Student: The target is the regulatory protein RecX from Bacteroidota: MILQKPFPGKEIALQKLQRYCAFQERCHQEVRQKLYELSVYGDLQEEIVAELISENFLNEERFARTYARGKFRTRSWGRIRIQQELKQRKVSEYCIRKGMEEIEEEEYLKALQKIIAKKQAELAGEEEFAARQKTAQYAMRKGFESELIWAILRE

The starting nanobody is: QVQLVESGGALVQPGGSLRLSCAASGFTISGSLMRWYRQAPGKEREWVAGINIIIGTIKYEDSVKGRFTISRDDARNTVYLQMNSLKPEDTAVYYCAKLSIGTGGTVEYYWGQGTQVTVSS

Predicted complex (target, then binder):
């Protein structure tokens, strides 16, 4: 159920959305949902979105870059999961590719190796085959590529 | 451009030693997954040793454990394979490899040209 507030007028809605975008990078989906909650629909919604873009409050590429870097650095998410989450948020393929540029290969491989090492240490009391399988499953759930995980685990 | 150049392969007698070198350019080995592989005549290329980015993550294929040592010199951007107590079954072309992230969740391998090691009386 989405709670809606009375329409506050165009200028107040724009000011609220400007603050909303300034607080944190937003995707188009989030902005449109916020406008819906303010009872802003149709052509007026599109006008406000266009204004937010023109004034650089809303930028899909900047959102994708911030999202990818943030989720990688704070949550240790792999590329597969980050891309999937961006797709769910209706970010374009172009902007997803640009966002993934924020993750350097060296940083990515180092992060994956740290995840694997930490998980294997947590499973040190378990049988080696089972621990390796659980480690691989954990890294895959974080969104890392299966082939890469196994290249690290076996080689 | 990623380039790997192996050297140090030779003909040696059983029980002998060799040190292979892999000079890398176009990337930094300290930030990369580096591997040694070998391929004997008529056989598939097989993994021999690996050194990862994080210190202390070195692995060896079972048949070379205790005889081979992988190391790297970050200042020279070079990976080494010290091979001791060589056996005729170690005869192969030895390849240095860099593993990278490929498209579609694959791993891409960048290979050197290889260096021939022959262990024979």
């Amino acid at each position: 159920m989405i709670l809606q507030k009375p329409f506050p007028g165009k200028e107040i809605a724009l000011q609220k959305l400007q603050r909303y975008c300034a607080f944190q990078e937003r995707c188009h989906q989030e902005v449109r949902q916020k406008l819906y909650e303010l009872s802003v629909y149709g052509d007026l919604q599109e006008e406000i979105v266009a204004e937010l873009i023109s004034e650089n409050f809303l930028n899909e590429e900047r959102f994708a870059r911030t999202y990818a870097r943030g989720k990688f650095r704070t949550r240790s998410w792999g590329r597969i999961r980050i891309q999937q989450e961006l797709k769910q948020r209706k970010v374009s393929e172009y902007c997803i590719r640009k966002g993934m540029e924020e993750i350097e290969e060296e940083e990515y491989l180092k992060a994956l190796q740290k995840i694997i090492a930490k998980k294997q240490a947590e499973l040190a009391g378990e049988e080696e085959f089972a621990a390796r399988q659980k480690t691989a499953q954990y890294a895959m759930r974080k969104g890392f590529e299966s082939e890469l995980i196994w290249a690290i685990l076996r080689e | 451009q990623v380039q790997l150049v192996e050297s140090g392969g030779a003909l040696v007698q059983p029980g002998g030693s060799l040190r292979l070198s892999c000079a890398a350019s176009g990337f930094t080995i300290s930030g990369s997954l580096m591997r040694w592989y070998r391929q004997a005549p008529g056989k598939e290329r097989e993994w021999v040793a690996g050194i990862n980015i994080i210190i202390g993550t070195i692995k060896y294929e079972d048949s070379v454990k205790g005889r081979f040592t992988i190391s790297r010199d970050d200042a020279r951007n070079t990976v080494y394979l010290q091979m001791n107590s060589l056996k005729p079954e170690d005869t192969a072309v030895y390849y240095c490899a860099k593993l990278s992230i490929g498209t579609g969740g694959t791993v891409e391998y960048y290979w050197g040209q290889g260096t021939q090691v022959t262990v024979s009386s």

Tutor: Every structure and outcome here comes from prediction, and none has been measured.

Student: Numbering each chain sequentially, the first step mutates the binder with N52→L and K59→Y in CDR2 and I101→R in CDR3. What happens?

Tutor: Predicted affinity falls sharply, and no reliable pose emerges. In the parent sequence, N52 lies against target Q113, K59 hydrogen-bonds to the backbone of target I152 and L153, and I101 nestles among target E105, Y108, L109 and L148. Arginine may suit that largely hydrophobic patch poorly, though any of the mutations could be responsible.

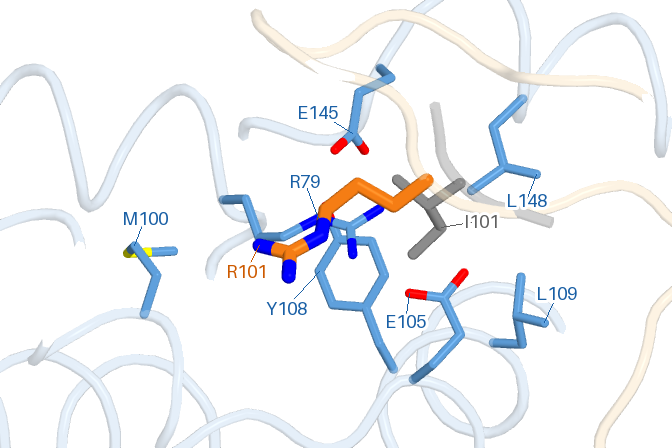
I101→R near target E105, Y108, L109 and L148, with the old side chain gray, the new one orange and target residues blue. Each close-up shows one of several predicted models, with close polar atoms joined by dashes; the text counts only contacts that most of the models share.

Student: What about L99→F, I101→R and G102→D, all in CDR3?

Tutor: Computed binding goes far down, with no dependable structure. Binder L99 and G102 only graze the target in the parent sequence. Suspicion again falls on putting a charge at 101, but a bulkier 99 or the loss of a flexible glycine could also distort the loop.

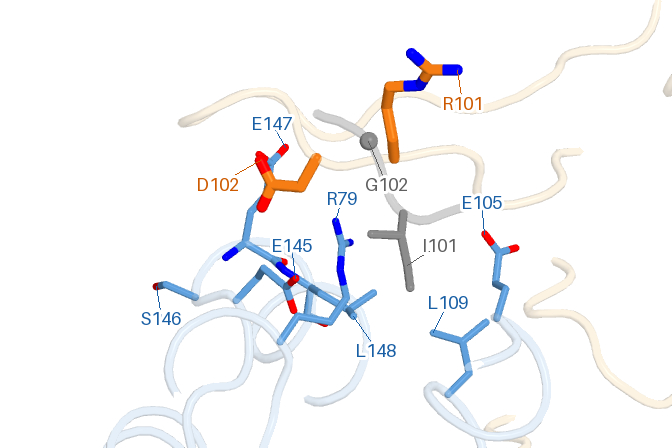
I101→R and G102→D, overlaid on the parent's pose near target R79, E105 and L148.

Student: And R35→M in CDR1, with S100→H and T106→H in CDR3?

Tutor: That ranks much lower, and its placement is uncertain. Binder R35 forms a salt bridge with target E155, which neutral methionine cannot reproduce. Binder S100 hydrogen-bonds to target E105, where a histidine ring may not fit.

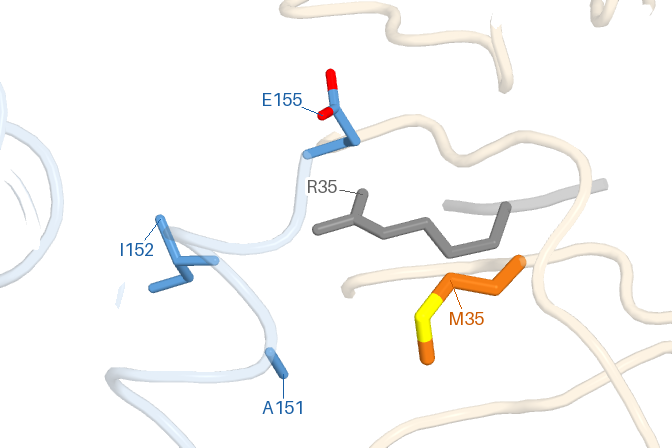
R35→M beside target A151, I152 and E155.

Student: How does R35→I fare with I53→L in CDR2 and Y109→F in CDR3?

Tutor: It is predicted to be very harmful. There is no trustworthy pose, but the mutations remove both R35's charge and the Y109 hydroxyl, the likely source of a hydrogen bond to target E155. That plausibly leaves the glutamate short of partners.

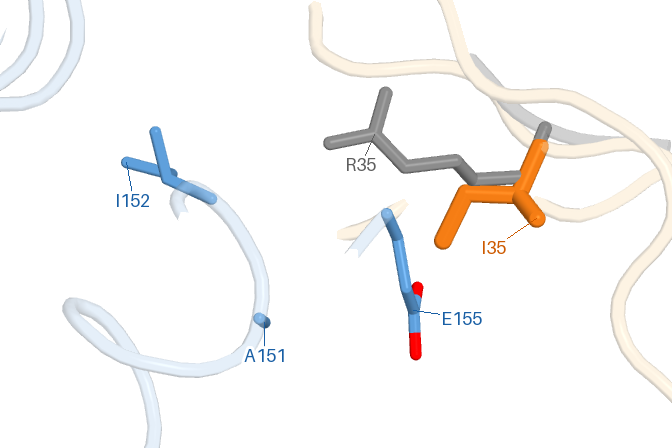
R35→I, overlaid on the parent's pose near target I152 and E155.

Student: Suppose it is R35→H, with I53→L and G102→H?

Tutor: Predicted affinity decreases steeply, leaving the complex unresolved. Histidine is shorter than arginine and mostly uncharged, so it is probably a poor substitute opposite target E155. Leucine also reshapes a side chain that rests on target L109 and K110.

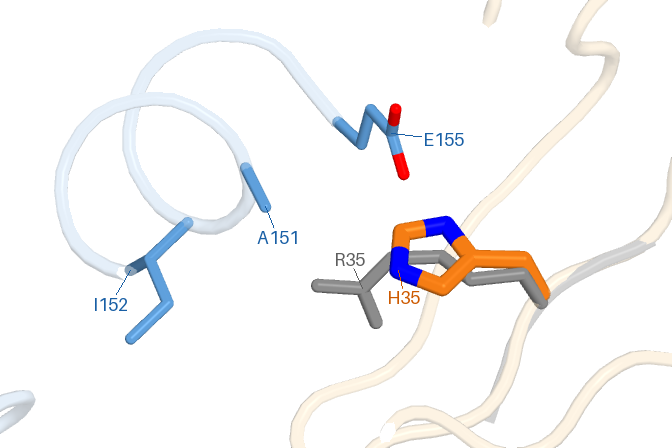
R35→H, overlaid on the parent's pose near target I152 and E155.

Student: What comes of I53→D, plus G105→Y and T106→Y in CDR3?

Tutor: The design ranks far lower and finds no convincing pose. Aspartate gives up the hydrophobic surface that binder I53 offers target L109. The tyrosines add bulk where small residues skim target E147, so crowding is another possibility.

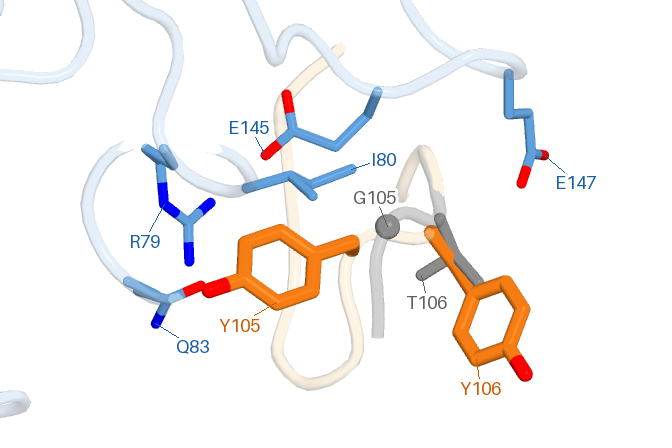
G105→Y and T106→Y, overlaid on the parent's pose near target R79, E145 and E147.

Student: Next are G31→R in CDR1, and V107→W and Y109→H in CDR3.

Tutor: Computed binding goes down heavily, and the new contacts cannot be trusted. Binder V107 fits against target E147 and L148, with a backbone hydrogen bond to E147. Tryptophan may be too large there, while histidine at 109 may fall short of target E155.

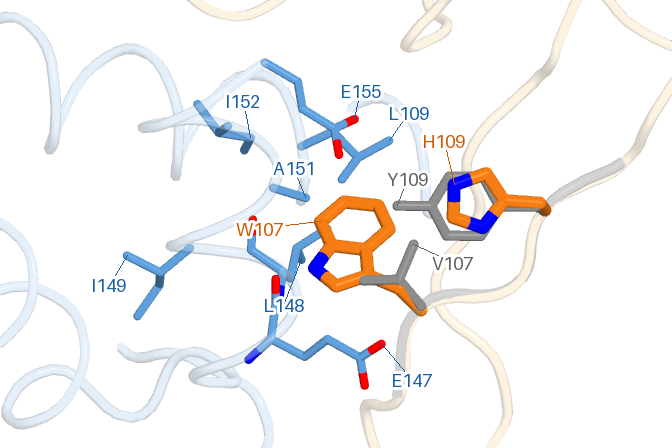
V107→W and Y109→H, overlaid on the parent's pose near target E147, L148 and E155.

Student: What do N52→S, S100→K and G102→Y do?

Tutor: Predicted affinity falls a long way, without a settled pose. Lysine might seem a natural partner for target E105, but binder K98 already forms that salt bridge, and a long side chain may not replace serine's close hydrogen bond. Shortening binder N52 could also cost its contact with target Q113.

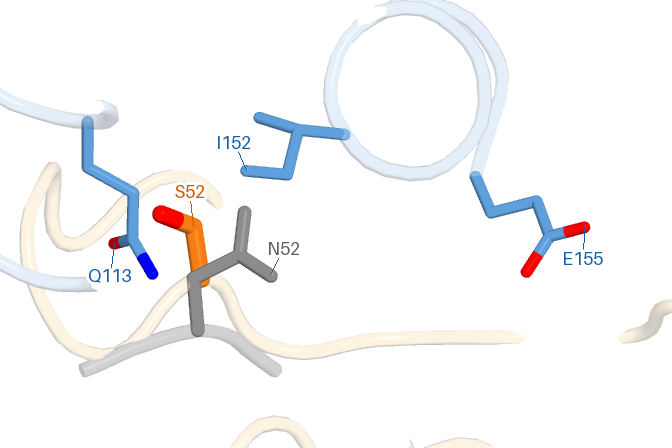
N52→S, overlaid on the parent's pose near target Q113, I152 and E155.

Student: And G31→R, I53→M and S100→N?

Tutor: Together they are predicted to be strongly harmful. Binder G31 brushes target E106, yet offering that acid an arginine yields no credible complex here. Disturbed packing at 53 or a lost hydrogen bond at 100 could be the cause.

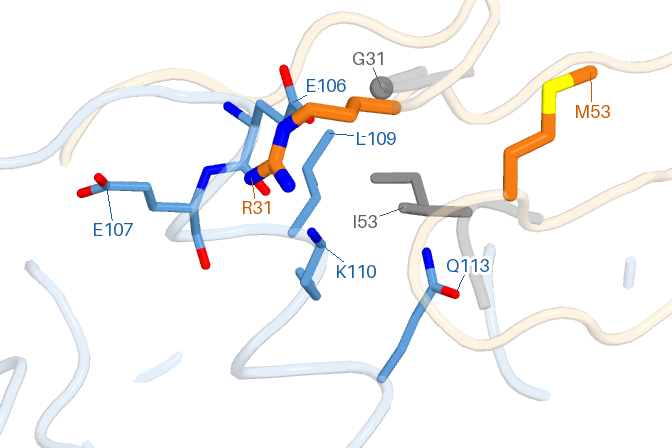
I53→M and G31→R, overlaid on the parent's pose near target E106, L109 and K110.

Student: What about Y109→R alone?

Tutor: Predicted affinity rises, and this becomes the parent sequence. The tyrosine's hydrogen bond to target E155 gives way to a salt bridge. With binder R35 already there, the glutamate appears to welcome more positive charge, and this time the gain belongs to a single mutation.

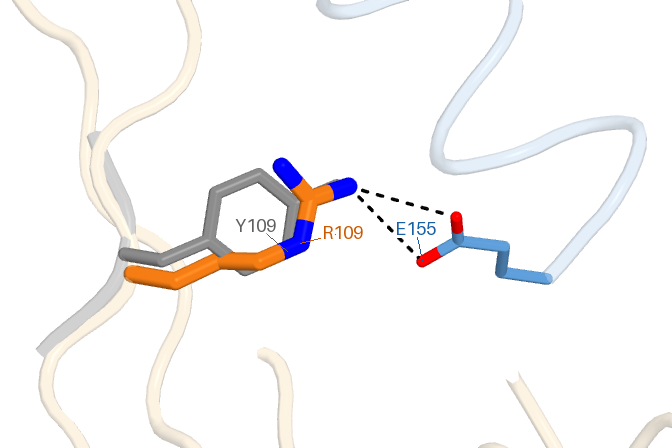
Y109→R beside target E155.

Student: From that parent sequence, how do R35→S, I54→F in CDR2 and R109→K fare?

Tutor: They rank much lower, with no reliable placement. Serine cannot form a salt bridge with target E155, and lysine keeps the charge at 109 but lacks arginine's broad hydrogen-bonding group. Phenylalanine may also crowd target Q113 and K114, where binder I54 sits.

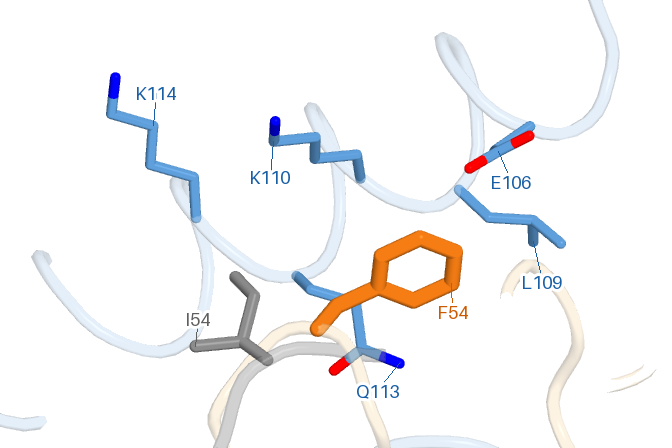
I54→F near target K110, Q113 and K114.

Student: Then G31→N, I54→V and I101→V?

Tutor: Computed binding goes down a great deal. Binder N31 now meets target E106, and V54 touches target K110 and Q113 but lacks the backbone hydrogen bond to Q113. The shorter V101 loses target E105 and L109, including a backbone hydrogen bond to E105. Those losses seem to outweigh the additions.

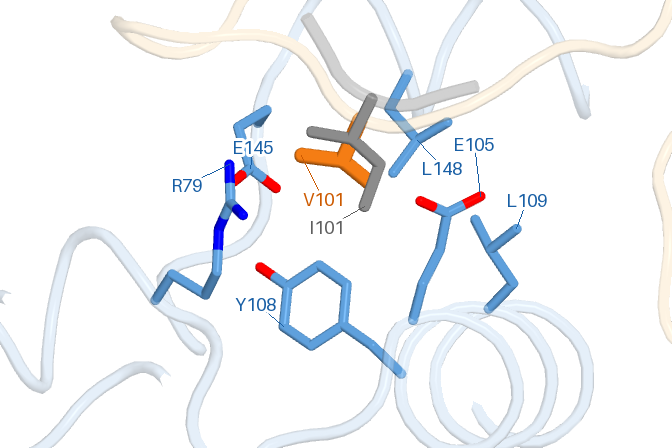
I101→V near target R79, E105, L109 and L148.

Student: What if I101→V comes with T28→N and G31→S in CDR1?

Tutor: Predicted affinity again decreases sharply. Binder S31 gains a hydrogen bond to target E106, while N28 makes no lasting contact. V101 sheds the same contacts as before, and binder I53 comes away from target L109 and K110. A new hydrogen bond apparently cannot offset that loosening.

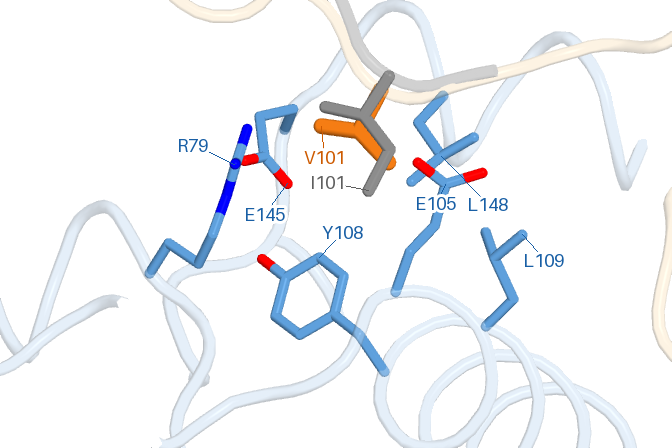
I101→V among target E105, Y108, L109 and L148.

Student: How about I53→K, I54→V and G102→S?

Tutor: This ranks higher, and all three join the parent sequence. Binder K53 merely grazes target Q113, V54 lies against target K110 and Q113 with its backbone hydrogen bond intact, and S102 has no steady partner.

Elsewhere, binder T28 gains a hydrogen bond to target E106, and binder N52 leaves target Q113 to bond with the backbone of I152 and E155. Since packing is lost at binder positions 53 and 101, the benefit may come from this wider resettling, with no one mutation clearly responsible.

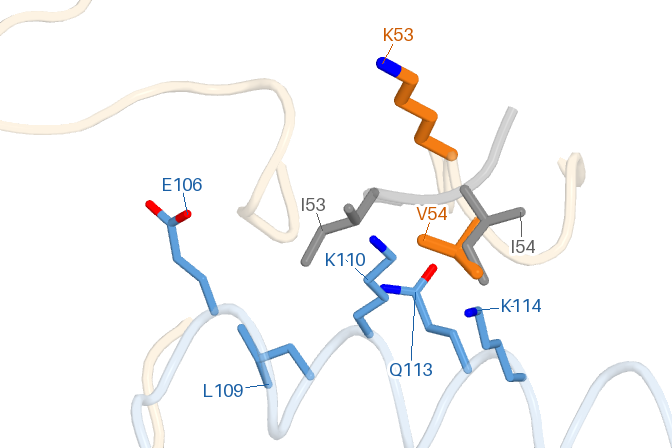
I54→V and I53→K near target L109, K110, Q113 and K114.

Student: What does I55→H in CDR2 do by itself?

Tutor: It is predicted to be very harmful. Binder I55 rests on target Q113, I116 and A117, whereas histidine only skims A117. The hydrogen bonds from binder N52 and the I101 backbone vanish too, suggesting that this nonpolar contact helps hold the wider arrangement.

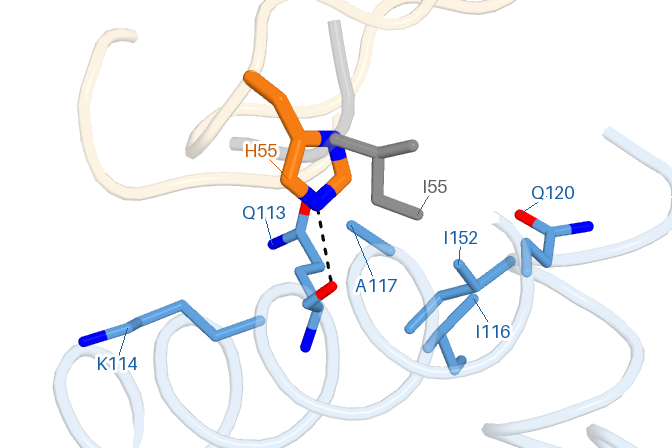
I55→H near target Q113, I116 and A117.

Student: And I101→V on its own?

Tutor: Predicted affinity falls. Valine keeps contact with target E145 and L148 but loses Y108 and the backbone hydrogen bond to E105. In this parent sequence, isoleucine's extra carbon seems to help seat the loop.

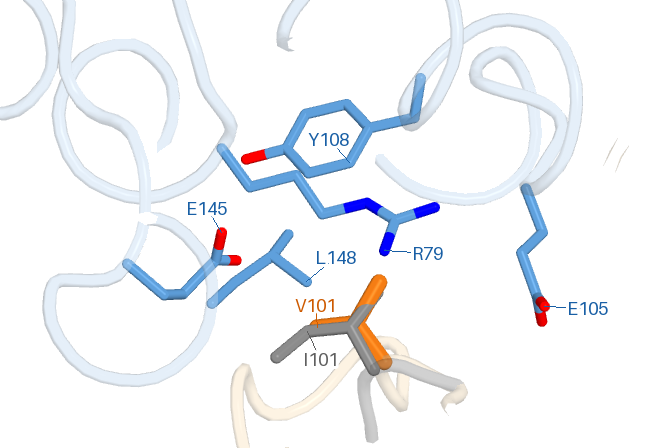
I101→V near target E105, Y108, E145 and L148.

Student: What happens with V54→N?

Tutor: Computed binding goes down steeply. Asparagine still touches target K110 and Q113, but the backbone hydrogen bond to Q113 disappears. So do the bonds from binder N52 to target E155 and binder I101 to target E105, although binder K59 gains one to target I152. A branched, nonpolar side chain may position CDR2 better.

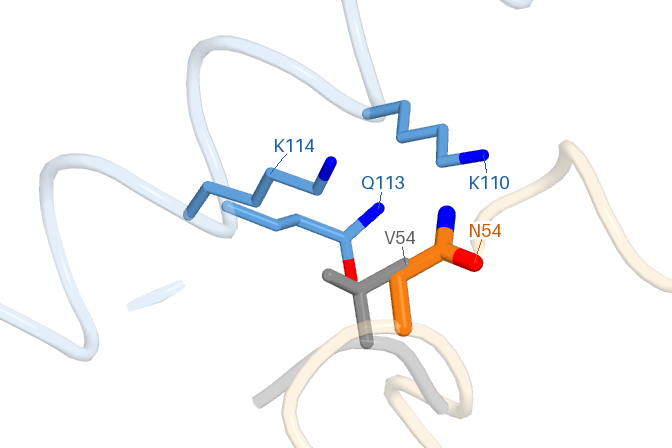
V54→N beside target K110, Q113 and K114.

Student: And K53→F, with I101→V and G104→S in CDR3?

Tutor: Predicted affinity increases, and all three are kept. Where lysine hardly engages, F53 spreads across target E106, L109, K110 and Q113 and restores a backbone hydrogen bond to Q113. V101 now retains target Y108, L148 and the backbone bond to E105, while S104 has no stable contact.

Binder L99 also settles on target A151 and binder T103 on target R79, though some hydrogen bonds elsewhere are lost. The aromatic ring is a plausible source of the gain, since I101→V alone ranks lower, but no step isolates it.

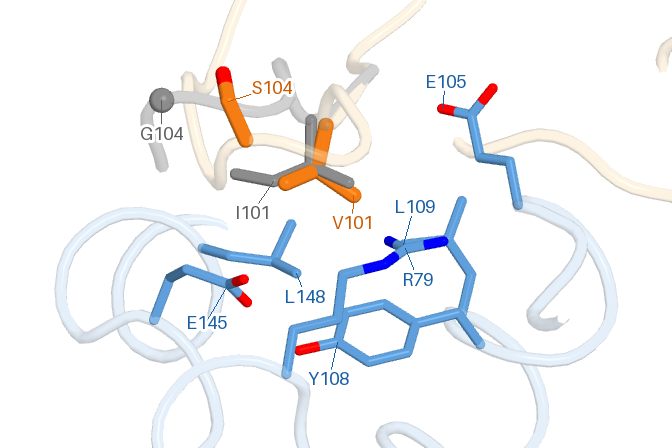
I101→V and G104→S near target R79, E105, Y108 and L148.

Student: Which design is best overall?

Tutor: The one carrying I53→F, I54→V, I101→V, G102→S, G104→S and Y109→R. It ranks far higher than the start and has a confidently predicted interface: QVQLVESGGALVQPGGSLRLSCAASGFTISGSLMRWYRQAPGKEREWVAGINFVIGTIKYEDSVKGRFTISRDDARNTVYLQMNSLKPEDTAVYYCAKLSVSTSGTVERYWGQGTQVTVSS

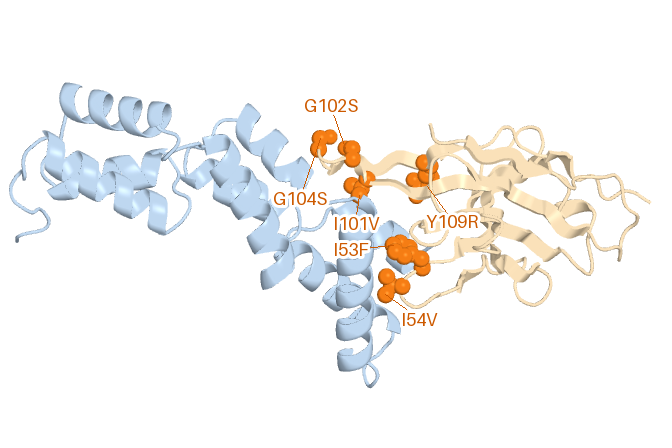
The whole final complex, with the target pale blue, the binder pale orange and side chains that differ from the start as orange spheres.

Student: So what does this target want from a binder?

Tutor: The predictions favor arginines at binder positions 35 and 109 around target E155, supported by K59 and framework residues Y37 and W47. At target E105, they favor keeping the binder's K98 salt bridge and the hydrogen bonds from S100 and the backbone of 101.

Along the target's helices, they favor nonpolar binder side chains: L33 against L109 and I152, phenylalanine at 53 and valine at 54 near K110 and Q113, and V107 against L148. Binder position 101 suits a branched aliphatic residue, with isoleucine preferred in the direct comparison and valine tolerated in the final combination.

They argue against histidine at 55 and asparagine at 54, each predicted to be harmful alone. Replacing R35 or S100, or putting arginine at 101, also looks unfavorable, though that evidence comes only from combined mutations.